The target is a type I restriction enzyme HsdR N-terminal domain-containing protein from Flammeovirgaceae.

Target sequence: MKLNLPPFDHKLQKREGKIYILDIIRKKYVLLFPEEWVRQHFIHFLLNEDYPKSLIQIEKGHQYNTLKRRTDLVAYSRNGKPFLLVECKAPHIKMNDAVLKQTMAYNQSYNAPFACVTNGVDHIFLSYNTTTKNYDRINQLPVFAKAL

Starting minibinder: EDDFNLTDEELMKKYAPYFNKEYGLEQLEEMKKVVKEKGLDISFDKAIEILKSLDPDNPEDKNKILKLAQKVMFYYPGLLLYEEDGVFDFKDLN

Predicted complex (target, then binder):
Amino acid sequence: MKLNLPPFDHKLQKREGKIYILDIIRKKYVLLFPEEWVRQHFIHFLLNEDYPKSLIQIEKGHQYNTLKRRTDLVAYSRNGKPFLLVECKAPHIKMNDAVLKQTMAYNQSYNAPFACVTNGVDHIFLSYNTTTKNYDRINQLPVFAKAL
Amino acid sequence: EDDFNLTDEELMKKYAPYFNKEYGLEQLEEMKKVVKEKGLDISFDKAIEILKSLDPDNPEDKNKILKLAQKVMFYYPGLLLYEEDGVFDFKDLN
């Protein structure tokens, strides 16, 4: 499936009938599956939008309302605080209210001013409004360099 | 630490949340869309029928579900990259 994200020069290895993709953040090859395909594209999208590579992390997510950990893509501000939380989904996952609520709940653990949920085809960008204590939907990826 | 240095058992443990009936069915339906979009003559209808028939509460069926979900998860990226990176044989899914 073609994603609505810029293509990038991906590095692949094939071994024993499986495909692995180089993750330049974690500096290792990871098993390629649909969600990882989206995550790797979004990492390179952030780099194209002048997010500093050194401030992008892939973290084991906090246990929130579940017994399972998740893999989180987080961009940090230059002061070391979370700036953008990105939740990546496989391309076939529909972007509905349940997905948005899950993303908002995860951001409570990070307290990032911005969040994104994406399946690589549709992207929903959110900005936390401290006055209303609620998220506003915004039309594009937040600009990194000048706002911080 | 690279995933390709892990055994199949280690990979199954690491990616266990993805090895279930519901995930396998979702991925097979997505693969059908991809083959249609790419104009490929590959059918997943038999694999979908088999997976739908399996009962996750039956121990023998549970093992078959895990194996089929594993094949789906490991082979789907090959379908996505089919035209760029050569051909994966998907006959084992039918």
């Amino acid at each position: 499936m073609k994603l609505n994200l810029p293509p990038f020069d991906h590095k692949l290895q094939k071994r024993e009938g499986k495909i692995y993709i180089l993750d330049i953040i974690r500096k290792k090859y990871v098993l390629l599956f649909p969600e990882e395909w989206v995550r790797q594209h979004f990492i390179h999208f952030l780099l194209n939008e002048d997010y500093p590579k050194s401030l992008i992390q892939i973290e084991k997510g906090h246990q929130y309302n579940t017994l399972k950990r998740r893999t989180d893509l987080v961009a940090y501000s230059r002061n070391g605080k979370p700036f953008l939380l990105v939740e990546c989904k496989a391309p076939h996952i529909k972007m509905n209210d349940a997905v948005l609520k899950q993303t908002m709940a995860y951001n409570q653990s990070y307290n990032a001013p911005f969040a994104c949920v994406t399946n690589g085809v549709d992207h929903i960008f959110l900005s936390y409004n401290t006055t209303t204590k609620n998220y506003d939907r915004i039309n594009q990826l937040p600009v990194f360099a000048k706002a911080l | 630490e690279d995933d390709f240095n892990l055994t199949d058992e280690e990979l199954m443990k690491k990616y266990a949340p993805y090895f279930n009936k519901e995930y396998g069915l979702e991925q097979l339906e997505e693969m059908k869309k991809v083959v249609k979009e790419k104009g490929l003559d590959i059918s997943f209808d038999k694999a979908i029928e088999i997976l739908k028939s399996l009962d996750p509460d039956n121990p023998e069926d549970k093992n078959k579900i895990l194996k089929l979900a594993q094949k789906v998860m490991f082979y789907y990226p090959g379908l996505l990259l089919y035209e760029e990176d050569g051909v994966f044989d998907f006959k084992d899914l039918n």

All structures and binding changes here come from computer modelling of each mutant, not from measurement.

Does predicted binding survive D8→L + L11→K + P77→K intact? No, it falls far below that of the reference, the best design so far, which for now is the starting one. The model cannot place this mutant reliably. In the reference, binder D8 forms a salt bridge with target K18, L11 lies against that same lysine, and P77 rests on target L32 and F33. The changes remove the bridge, set lysine beside lysine and put a charge against a hydrophobic patch. Any of these could be responsible.

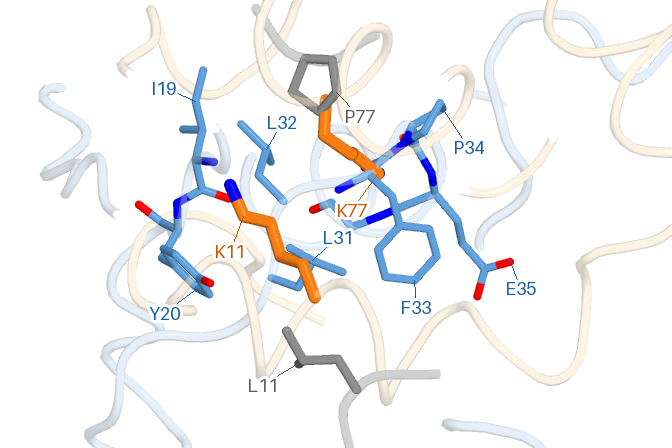
P77→K and L11→K laid onto the earlier pose near target L31, L32 and F33, with old side chains gray, new ones orange and target residues blue. Dashes in these pictures mark polar contacts in a single prediction; the discussion ignores those that don't recur across predictions.

Will Y15→V + Y23→W + E26→Q let the binder engage the target more strongly? No, predicted binding is much weaker, and no dependable complex emerges. Binder Y15, in the first helix, covers target L31 and F33, which a short valine may not reach. In the second helix, Y23 only grazes target F33, and E26 target H92 and I93. Losing the Y15 ring is a plausible cause, though untested alone.

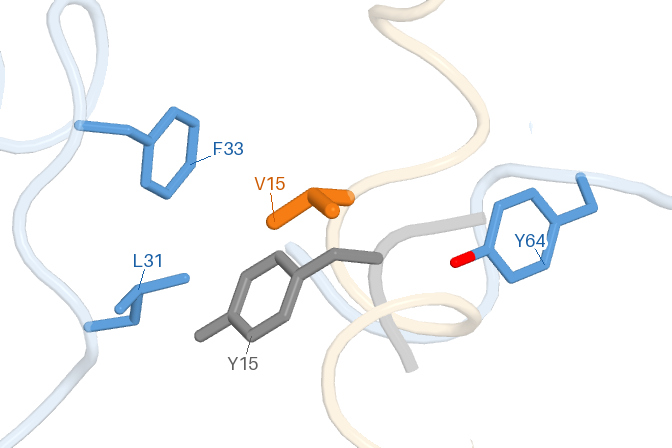
Y15→V beside target L31 and F33.

Is the M73→A mutant predicted to bind better than the reference, worse or the same? Far worse, with no trustworthy placement. Binder M73 extends from the fourth helix onto target L31 and F33. Alanine probably leaves a gap over this hydrophobic surface, and this lone change is enough to undo the modelled interface.

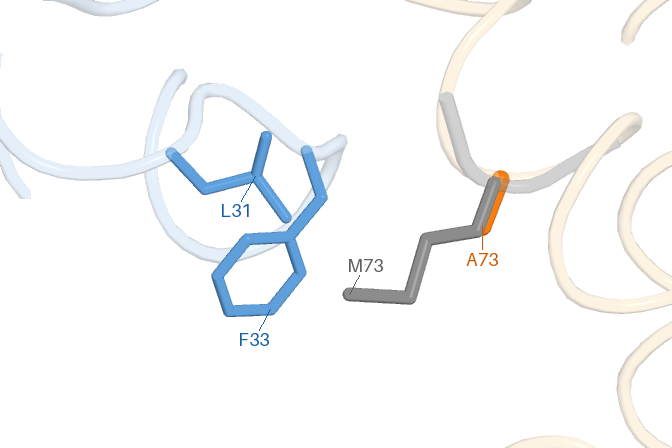
M73→A laid onto the earlier pose beside target L31 and F33.

If E26→F + E37→L is introduced, what happens to predicted binding? It decreases sharply, and the pose becomes uncertain. Both glutamates sit in the binder's second helix at the fringe of the interface, E26 brushing target H92 and I93, and E37 target M1. Both become hydrophobic, but such faint contacts do not explain so large a loss.

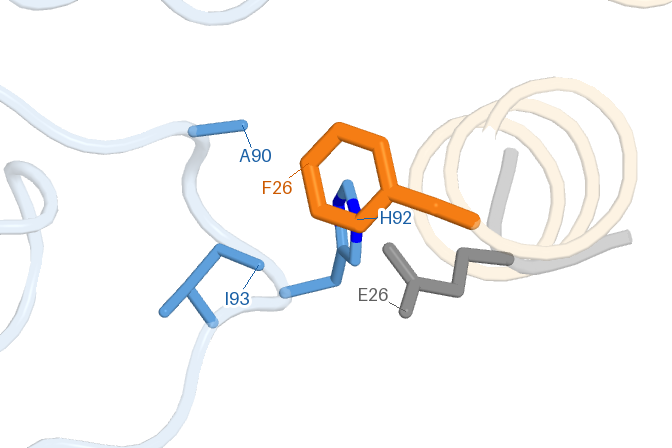
E26→F laid onto the earlier pose near target A90, H92 and I93.

Does D2→T + Y23→F + E84→M improve or worsen predicted binding? It worsens it greatly, leaving no credible pose. Binder D2, in the opening loop, lies against target K28 and Y29 and hydrogen-bonds to the Y29 backbone. Threonine gives up a negative charge that may suit the neighbouring lysine. Binder Y23 and E84 merely skim target F33 and H10, respectively, but their effects cannot be separated from that of D2.

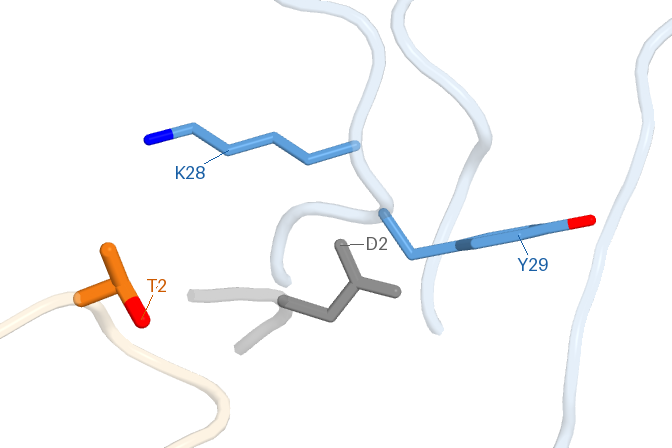
D2→T laid onto the earlier pose beside target K28 and Y29.

Does binding hold up under L81→F + D85→N? Yes, and it is predicted to improve, so this mutant becomes the reference. Binder L81, in the fourth helix, meets target I19, L32 and W37. Phenylalanine keeps these and also reaches L12, plausibly suiting this hydrophobic cluster. Position 85 has no lasting contact before or after. Elsewhere, binder E30 gains contact with target A90 and a hydrogen bond to the H92 backbone, while binder E37 also bonds to H92. Neither change can take sole credit.

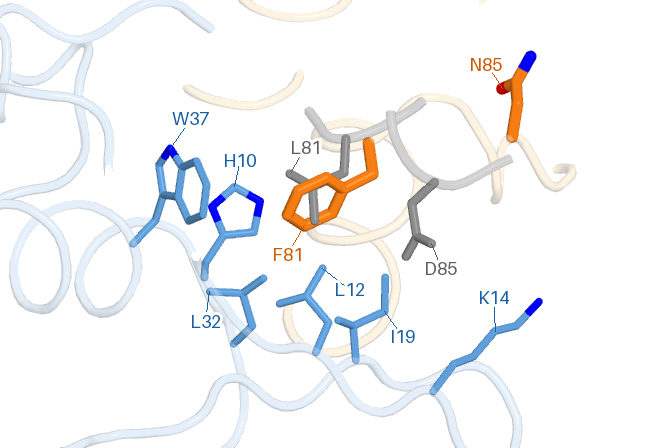
L81→F and D85→N with target H10, L12, K14, I19, L32 and W37.

Will E84→P strengthen the binder's hold? No, the predicted hold is far weaker, and the model settles on no arrangement. Binder E84 has no consistent target contact in the reference, so the explanation may lie in the fold. Proline lacks a backbone NH and could distort the fourth helix, which carries M73 and F81.

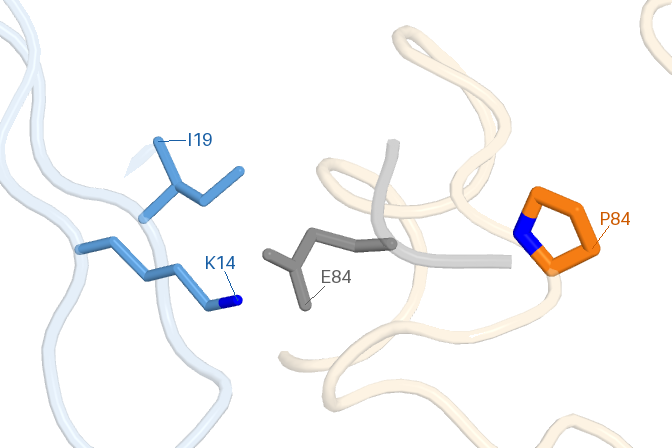
E84→P laid onto the earlier pose, with target K14 and I19.

Is E37→H + F74→L + L80→R better, worse or the same for predicted binding? Much worse, with no reliable pose. In the reference, binder E37 hydrogen-bonds to target H92, F74 lies against target K18 and L31, and L80 lightly brushes target M1 and W37. The mutant alters a hydrogen-bond partner, shrinks a hydrophobic contact and brings a charge near the tryptophan. Each might contribute.

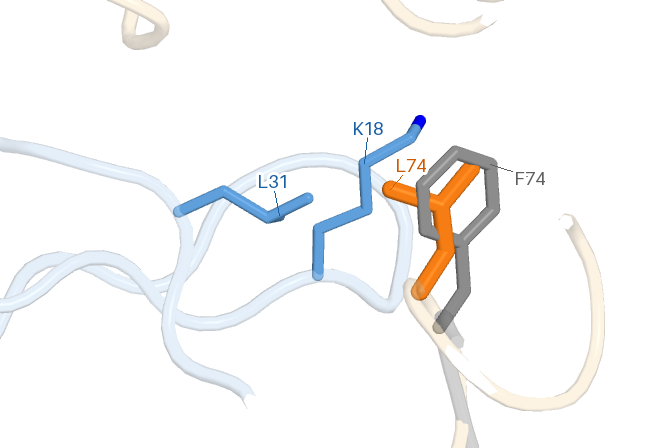
F74→L laid onto the earlier pose beside target K18 and L31.

What happens to predicted binding with D3→G? It drops steeply, and the binder's position becomes unclear. Binder D3 nestles against target Y20, Y29 and V30, pairs backbone to backbone with Y29 and hydrogen-bonds to the L31 backbone. Glycine could still pair through its backbone, but it has no side chain and adds flexibility, which probably loosens the loop from this target strand.

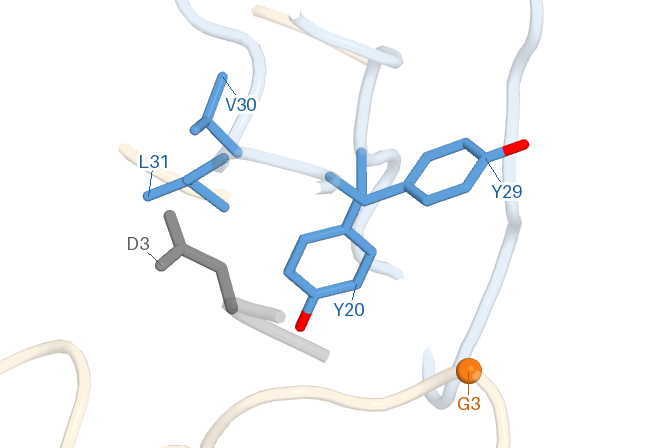
D3→G laid onto the earlier pose beside target Y20, Y29, V30 and L31.

Does P77→V help or hurt predicted binding? It helps, and the mutant becomes the reference. In the fourth helix, binder P77 contacts target I19 and L32, whereas valine contacts L32 and F33. Valine keeps the site hydrophobic, unlike the earlier lysine, and restores a backbone NH that may steady the helix. The pose also shifts. Binder D3 gains contact with target L31, and binder Y23 and Q27 with target H92. Binder E26 leaves target I93, while E30 loses A90 and its bond to the H92 backbone.

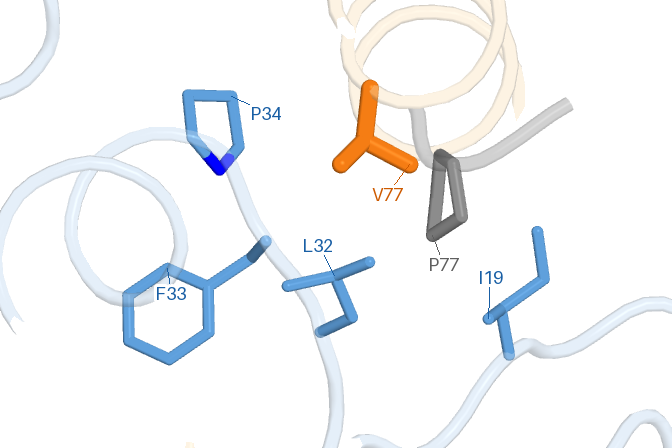
P77→V among target I19, L32, F33 and P34.

Does predicted binding come through M12→A + D92→Y intact? No, it weakens greatly. Binder D92, in the final loop, forms a salt bridge with target K14, and the tyrosine finds no stable partner in its place. Position 12 has no persistent contact either way. Binder V77 and F81 gain target I19 and L32, respectively, but D2 loses contact with target Y29, and both Q27's contact and Y76's hydrogen bond with target H92 disappear. The broken bridge is a likely contributor.

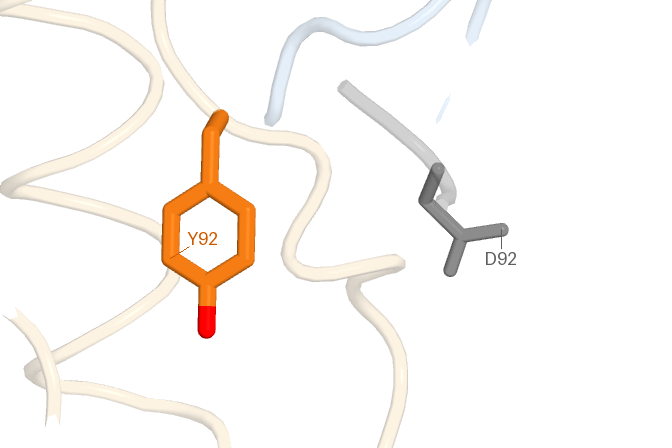
D92→Y with the old binder laid onto the new pose, where no target residue is near enough to draw.

Will Y18→G + D92→L make the binder engage more strongly? No, it is predicted to engage less strongly. Binder Y18 lies against target F33 and E35 and hydrogen-bonds to E35, all of which glycine forfeits. Binder L92 still touches target K14 and hydrogen-bonds to it through its own backbone, but cannot form a salt bridge. Binder D2 and D3 also lose their bonds to the target Y29 backbone. New contacts from binder E1, L11 and M12 to target K28, L31 and F33, respectively, apparently do not compensate.

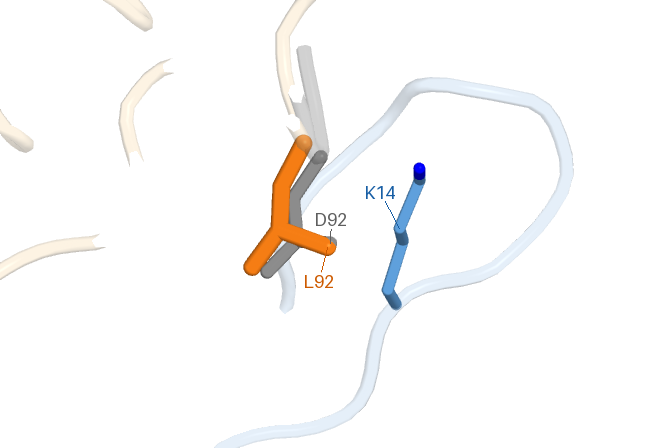
D92→L beside target K14.

Is D92→Y alone predicted to be better than the reference, worse or the same? Far worse. Again the salt bridge to target K14 goes, and the tyrosine makes no lasting contact. Binder E83 also loses its hydrogen bond to the target K2 backbone, and E84 its contact with target P7 and bond to H10. In this background, the tyrosine causes a large predicted loss even without M12→A.

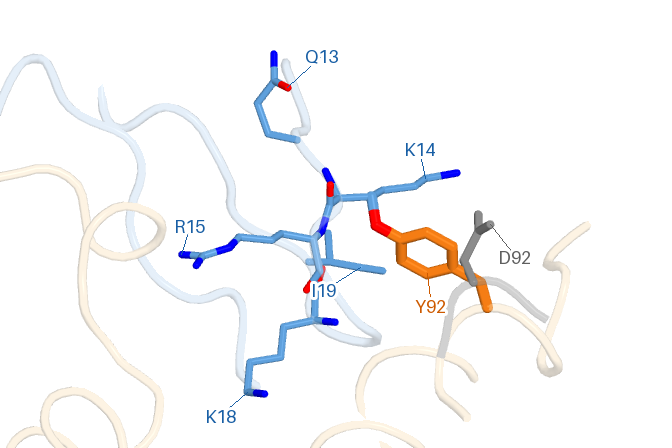
D92→Y near target Q13, K14, R15, K18 and I19.

With Y15→F introduced, what happens to predicted binding? It decreases greatly. Like the tyrosine, binder F15 covers target L31 and F33, yet the pose moves. Binder V77 and L80 gain target I19 and M1, respectively, while M73 loses target P34, and Q27's contact and Y76's bond with target H92 vanish. The hydroxyl seems to matter, although the contacts do not show why.

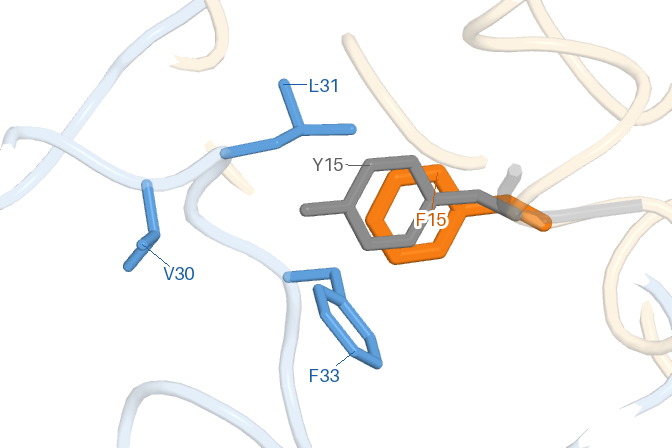
Y15→F beside target V30, L31 and F33.

Does T7→S + F81→L + D92→Y improve or worsen predicted binding? It improves it, making this mutant the reference. Binder Y92 gives up the salt bridge but now lies against target K14, G17, K18 and I19, hydrogen-bonding to the backbones of R15, G17 and K18. Binder F81 contacts target H10, L12 and W37, whereas the restored leucine contacts L12, I19, L32 and W37. Position 7 stays without a regular contact. Binder V77 gains target P34, while D3 loses contact with L31, E84 its bond to H10, and L93 its contact with I19. Perhaps the smaller leucine lets the tyrosine settle against the target, but T7→S may also play a part.

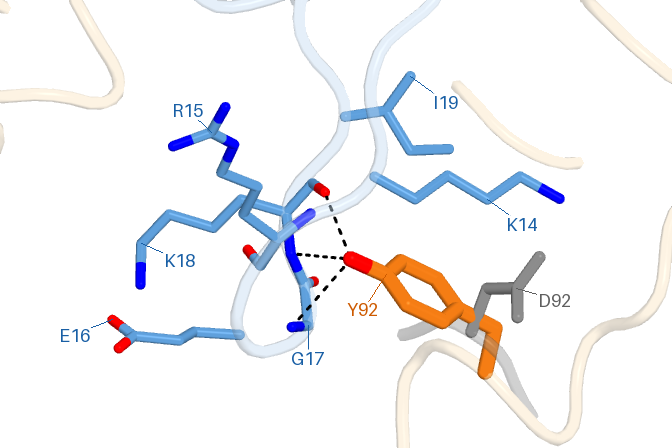
D92→Y among target K14, R15, E16, G17, K18 and I19.

This last mutant is the best design overall. It differs from the start by T7→S + P77→V + D85→N + D92→Y, has a confidently modelled interface and is predicted to bind far better.

Final sequence: EDDFNLSDEELMKKYAPYFNKEYGLEQLEEMKKVVKEKGLDISFDKAIEILKSLDPDNPEDKNKILKLAQKVMFYYVGLLLYEENGVFDFKYLN

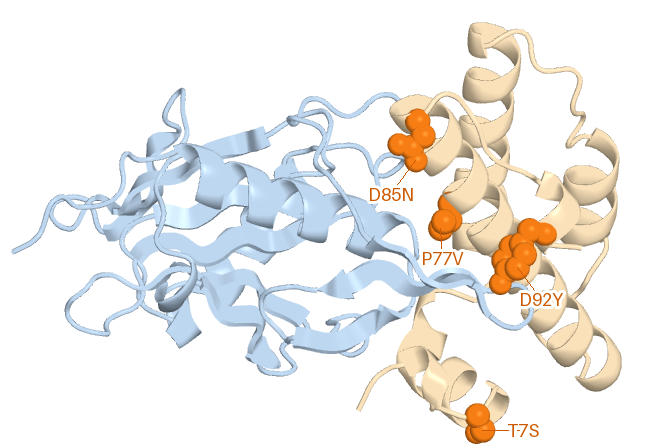
The whole final complex, with the target pale blue, the binder pale orange and side chains that differ from the start as orange spheres.

The predictions favor hydrophobic cover for target L31 to P34, supplied by binder Y15, M73, F74 and V77. Methionine outperforms alanine at 73, valine outperforms proline at 77, and position 15 prefers tyrosine even to phenylalanine. Binder position 81 suits a hydrophobic side chain facing target L12, I19, L32 and W37, with leucine or phenylalanine working in different backgrounds.

Around this core, the favored design keeps polar anchors: binder D2 and D3 along target Y29 to L31, D8 at target K18, Y18 at target E35 and Y76 at target H92. Of these, only D3 is tested alone. Binder position 92 favors aspartate for its bridge to target K14, with tyrosine succeeding only alongside S7 and L81. The predictions argue against glycine at 3, proline at 84 and, less certainly, new charges against the target's hydrophobic surface.